# Fitting a helical minibinder to an HxlR family regulator

How do you cover a greasy patch whose edges are charged? The site on this target, an HxlR family transcriptional regulator from *Taibaiella chishuiensis*, combines leucine-rich helices with a glycine-rich loop and several charged side chains. A binder has to bury the nonpolar surface without leaving polar groups stranded away from water.

The target sequence: MDALYVIGGKWKLPLILSLIQSPKRFNHIQNELQAISPKVLAKELKDLELNEFIRRIEEPGSPKTIVYHATAHSLSLKNVLYELGVWGGRHREVIKKSISRPL

The starting minibinder, 79 residues long: SEDEVIELIIRQFKFLLEVAKGKVSKSEIRENLELVEETLEEVKEEREKAKKEGEDTKILDKMIFLLILLEEYFRSVLQ

Every structure and binding outcome here is computed, and none is measured in the lab. Each variant is built on the best design so far, called the reference, and compared with it. Target residues are labelled as such; all others belong to the binder.

## The two contact helices

Binder helices 1 and 3 face the site. On the first, I10 rests against target V86; on the other, L69 grazes target L4, L13 and L77. Is I10→V + L69→E something I'd regret ordering? Probably, as predicted binding gets worse. V10 keeps its contact, while E69 only brushes target L4 and I7. A charge among nonpolar side chains is a plausible cost, though the two changes aren't separated.

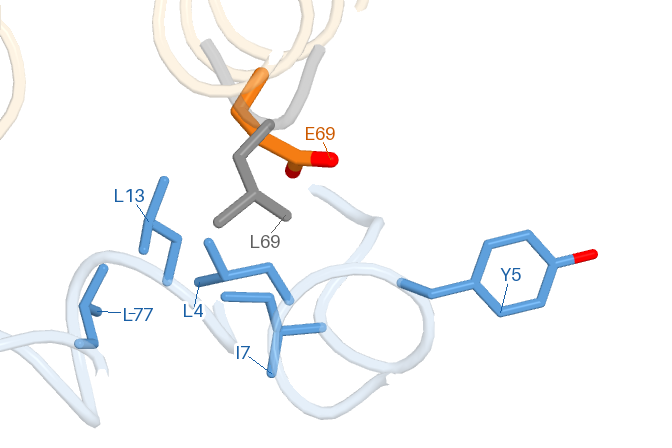
L69→E beside target L4, Y5, I7, L13 and L77, with the old side chain gray, the new one orange and target residues blue. Throughout, dashed lines are the polar contacts of just the one model drawn; the description keeps to bonds found in a majority of the models.

L17 on helix 1 skims target P14, L17, S18 and Q21. Y73 on helix 3 lies against target K10, L13 and P14, hydrogen bonding to that lysine's backbone. What's the verdict on L17→G + Y73→W? Neutral: predicted binding is about the same, so the reference stays. The binder shifts, G17 has no lasting contact, and W73 covers the same residues while bonding to the backbone of target G9. Losses and gains may cancel.

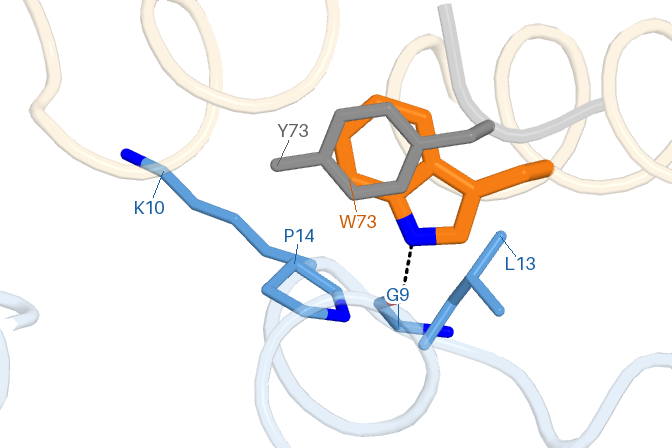
Y73→W with target G9, K10, L13 and P14.

A20 on helix 1 sits against target P14, and S76 on helix 3 just reaches target G9 and K10. Could A20→M + S76→N cost the binder some grip? Yes, the modelled grip loosens sharply. No reliable bound arrangement emerges, so there are no contacts to inspect, but methionine may be too long for the alanine's space.

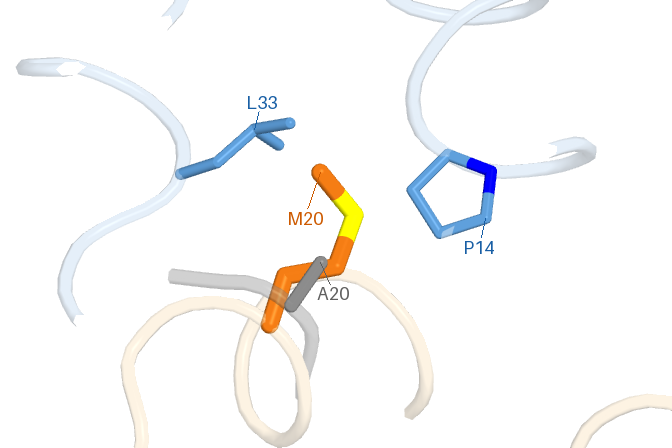
A20→M with target P14 and L33.

L16 on helix 1 leans on target L13 and P14. Where does L16→M land relative to the reference? Below it in predicted binding. Methionine keeps both contacts and adds target L17, but the binder moves. The longer chain may gain its extra contact at the expense of overall fit.

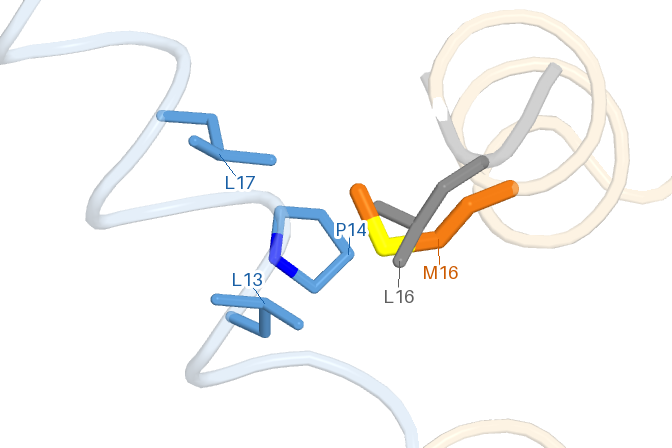
L16→M with target L13, P14 and L17.

K21 on helix 1 meets target E32. On helix 3, I59 meets target L84, and L69 lightly touches target L4, L13 and L77. What happens to predicted affinity with K21→H + I59→M + L69→W? It falls steeply, and the binder can't be placed with confidence. Crowding by tryptophan is one possibility, but any of the three could be responsible.

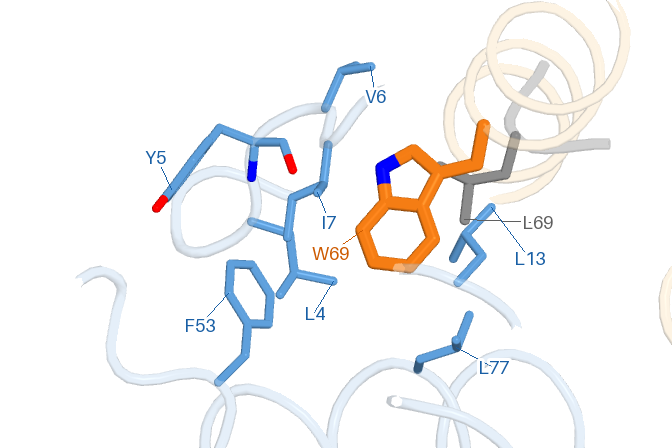
L69→W with target L4, Y5, V6, I7, L13, F53 and L77.

## The rim and the outer helix

E7 on helix 1 grazes target R92, while F65 on helix 3 covers target L4. Does E7→H + F65→L strengthen the binder's hold? No, predicted binding stays roughly level. H7 has no stable partner, L65 still reaches target L4, and binder E2 and I6 pick up target W87. An aromatic ring seems dispensable at position 65.

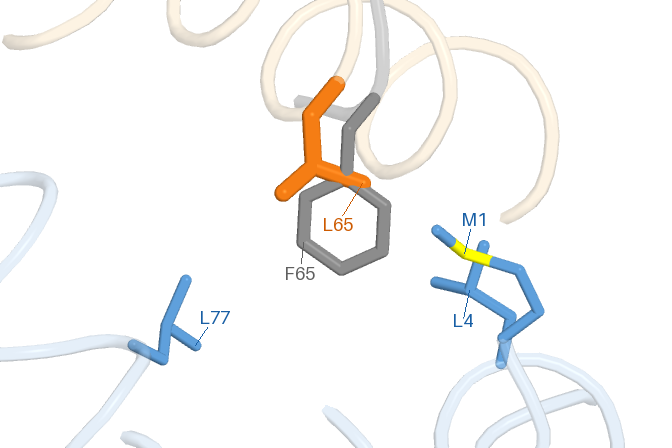
F65→L with target M1, L4 and L77.

K26 and N32 lie on helix 2, with no sustained target contact. Would I regret ordering K26→P + N32→H? Not really; computed binding is essentially unchanged. Although L16 gains a contact with target L17, neither new residue engages the target, which probably explains the indifference.

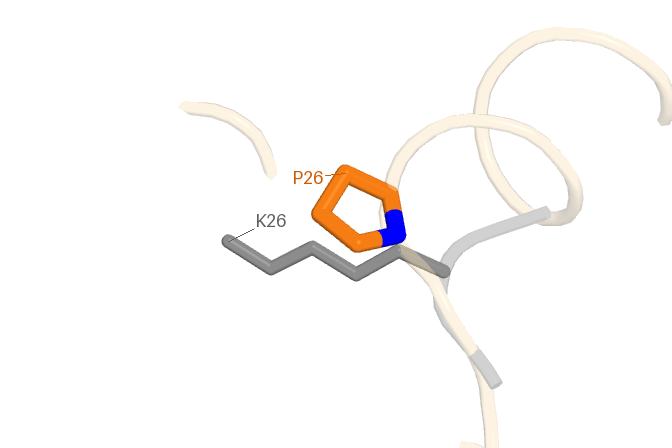
K26→P, with no target residue near enough to draw.

E7 is at the fringe of target R92, and S76 at the fringe of target G9 and K10. What's the verdict on E7→K + S76→Y? The prediction is neutral, leaving the starting design as the reference. Y76 settles onto both loop residues, but K7 brings a positive charge near target R92, and F65 loses target L4. Added packing may offset those costs.

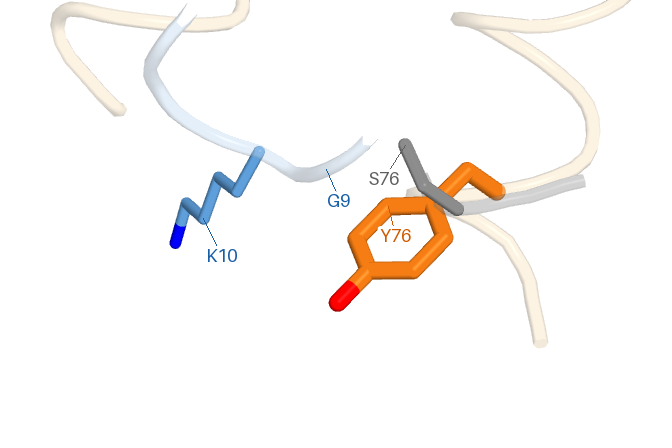
S76→Y with target G9 and K10.

## Along helix 1

Binder L17 makes only glancing contact with target P14, L17, S18 and Q21. Could L17→M loosen the grip? No, the predicted grip tightens, and this variant becomes the reference. M17 nestles against target P14 and L17. Since the change comes alone, it earns the credit: a flexible, unbranched chain probably reaches a surface that leucine only skims.

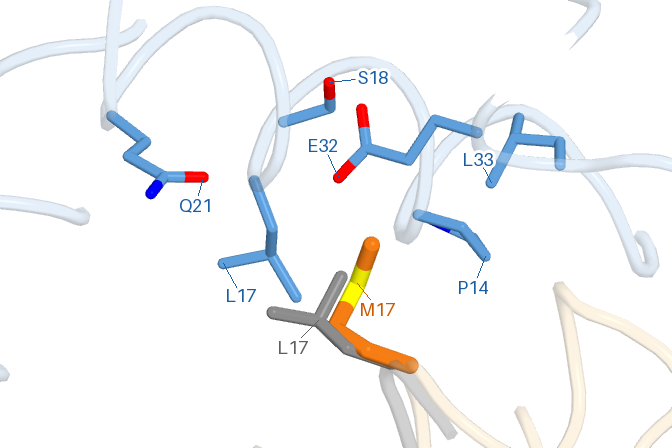
L17→M with target P14, L17, S18, Q21, E32 and L33.

D3, near the start of the helix, has no regular partner on the target. Where does D3→E land against the new reference? On par in predicted binding, so it isn't kept. The longer glutamate brushes target G88, H91 and I95, apparently too lightly to matter.

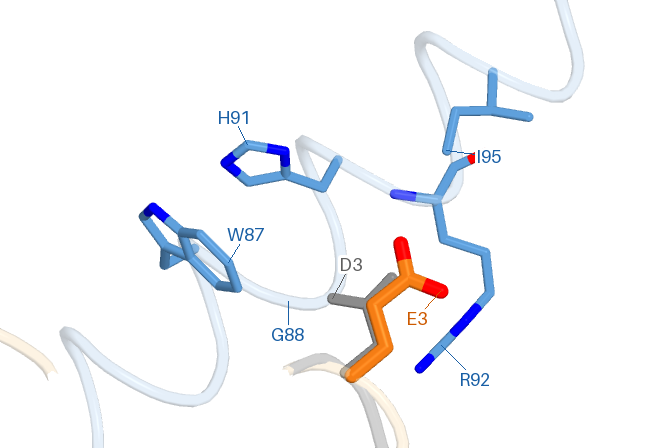
D3→E with target W87, G88, H91, R92 and I95.

In this reference, I10 just grazes target G85, and K14 has no persistent contact. How does predicted affinity respond to I10→L + K14→P? It rises, and both changes carry forward. L10 rests on target L84, while L69 trades target L4 for target L13. Leucine's different branching may suit this nonpolar surface. Binder P14 stays off the target, but proline can bend a helix, so an indirect contribution remains possible.

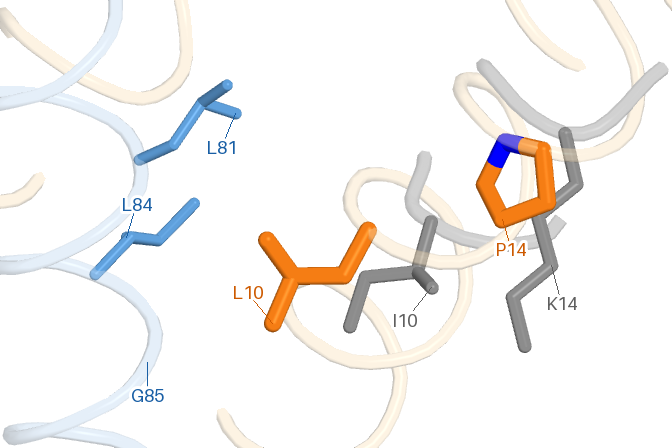
I10→L + K14→P with target L81, L84 and G85.

## Around the target's loop and proline

On helix 3, I68 has no steady partner, E72 skims target Y5, and Y73 covers target K10, L13 and P14. Does I68→E + E72→N + Y73→H strengthen the hold? Yes, predicted binding improves, making this the reference. H73 keeps the tyrosine's packing without its hydrogen bond to the target K10 backbone, and neither E68 nor N72 engages the target. The contacts don't explain this gain.

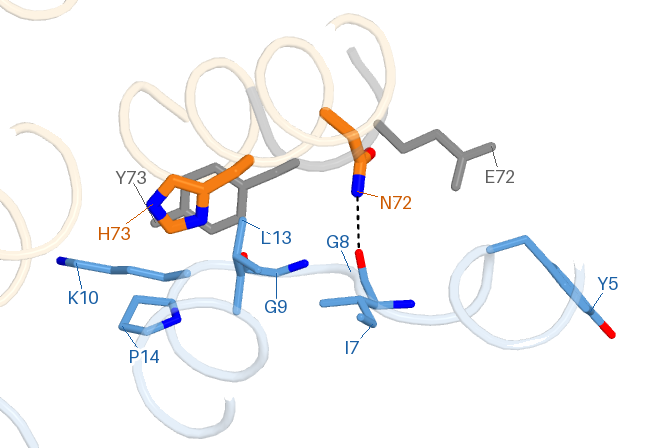
Y73→H + E72→N with target Y5, I7, G8, G9, K10, L13 and P14.

Back on helix 1, A20 touches target P14 and K21 lies along target E32. Is A20→I + K21→N an order I'd regret? Very likely; predicted binding is far worse. I20 contacts target K10, W11, P14 and L33, and N21 hydrogen bonds to the backbone of target E32 and Q34. Yet the binder shifts, and both L16 and M17 lose target P14. Isoleucine may act as a wedge, making contacts of its own while lifting its neighbours away.

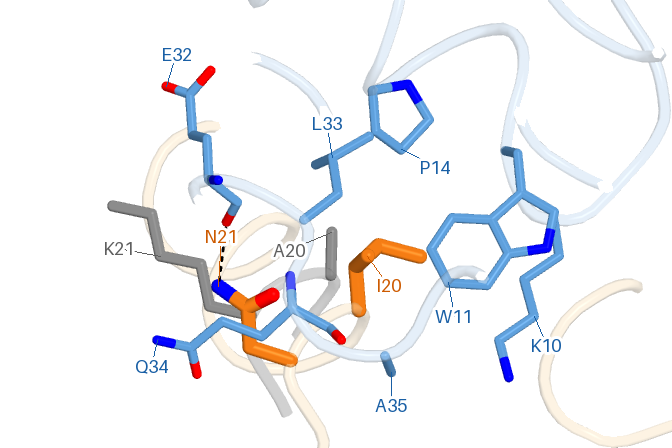
A20→I + K21→N with target K10, W11, P14, E32, L33, Q34 and A35.

L16 now spans target L13, P14 and L17, sharing the proline with A20. What's the verdict on L16→K + A20→G? Strongly unfavourable, with much weaker predicted binding and no trustworthy placement. Lysine would put a charge on a greasy patch, while glycine would remove a methyl group and could destabilize the helix. Either might do the damage.

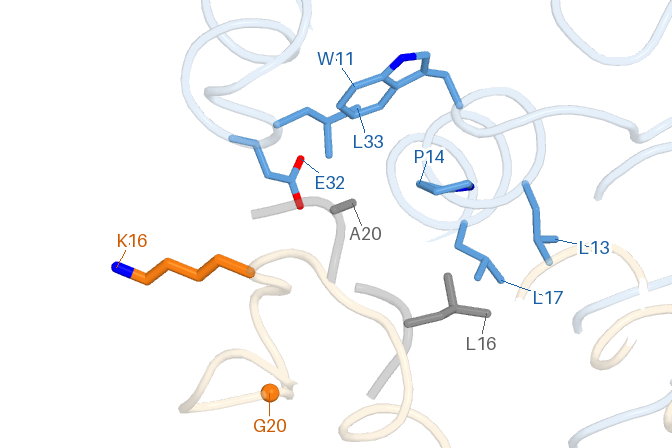
L16→K + A20→G overlaid on the reference's pose, with target W11, L13, P14, L17, E32 and L33.

D3 lightly touches target G88, and M17 lies across target P14, L17 and S18. Could D3→S + M17→V cost some grip? Yes, the computed grip loosens. S3 grazes target H91, V17 retains only target L17, and S76 loses a hydrogen bond to the target G9 backbone. Valine probably lacks the reach that gives methionine its advantage.

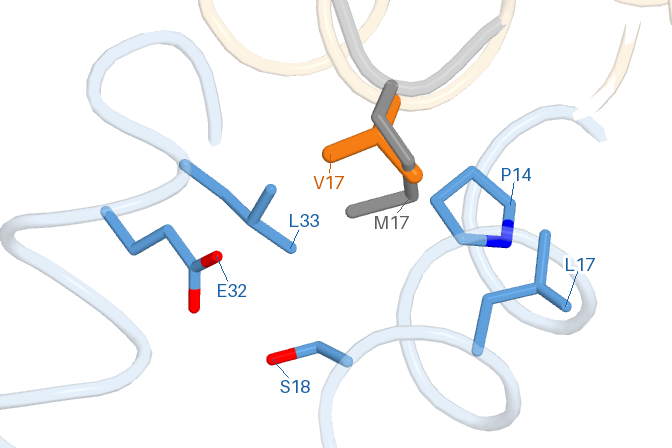
M17→V with target P14, L17, S18, E32 and L33.

D3 borders target G88, and L16 sits on target L13, P14 and L17. On helix 3, K62 rests on target V80 and forms a salt bridge with target E83. Where does D3→G + L16→F + K62→E land? Far below the reference in predicted binding, without a dependable bound structure. Phenylalanine may crowd its patch and E62 may repel target E83, but the effects can't be untangled.

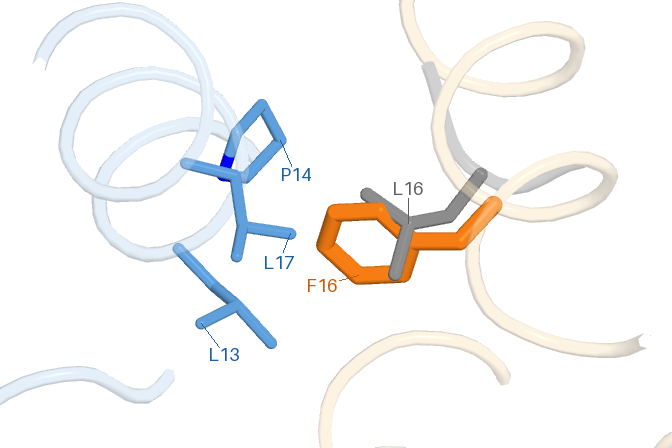
L16→F with target L13, P14 and L17.

L16 still contacts target L13, P14 and L17, while N72 has no lasting partner. What does L16→V + N72→E do to predicted affinity? It rises, and both changes are kept. V16 holds the same target residues, the restored E72 meets target G8, and A20 gains a backbone-to-backbone hydrogen bond with target Q34, although I59 loses target L84. A smaller side chain may let helix 1 sit closer, but E72 could share the credit.

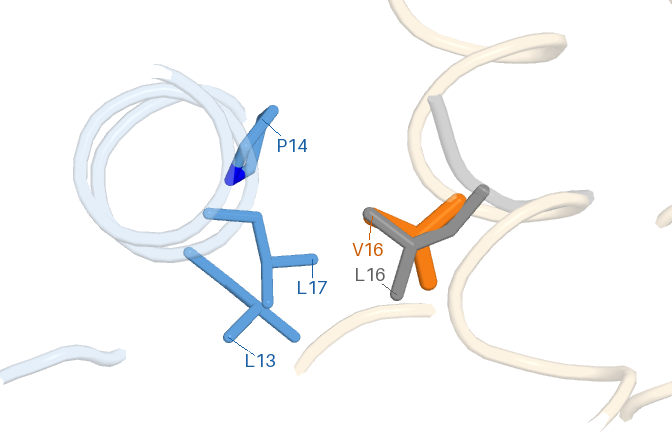
L16→V with target L13, P14 and L17.

## The whole interface

That last variant is the best overall, with far better predicted binding than the start and a confidently modelled interface. Its net changes are I10→L + K14→P + L16→V + L17→M + I68→E + Y73→H.

The final sequence: SEDEVIELILRQFPFVMEVAKGKVSKSEIRENLELVEETLEEVKEEREKAKKEGEDTKILDKMIFLLELLEEHFRSVLQ

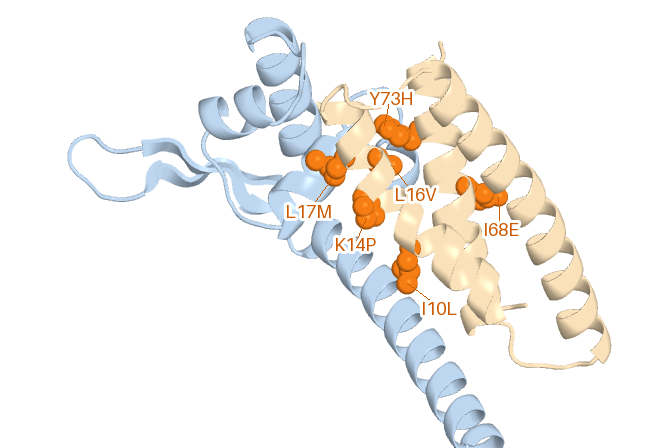
The final complex, with the target pale blue, the binder pale orange and side chains that differ from the start as orange spheres.

The predictions favor a closely fitted nonpolar face on helix 1. Around target L13, P14 and L17, that means compact valine at 16, far-reaching methionine at 17 and alanine at 20. Further along, binder I6, I9, L10 and F13 cover target L81, L84 and W87.

On helix 3, the favored design uses leucines at 66 and 69 against nonpolar target residues, and lysine at 62 opposite target E83. Position 73 carries a ring over target K10, L13 and P14, with tyrosine, tryptophan and histidine all accommodated. Position 65 tolerates either phenylalanine or leucine.

The same predictions argue against charge or extra bulk at 16 and 69, shortening M17, reversing the charge at 62, and replacing A20 with anything larger or smaller. Most of those warnings come from combined changes, so they are inferences. Together they favor side chains that let both helices sit snugly over ones that simply touch more of the target.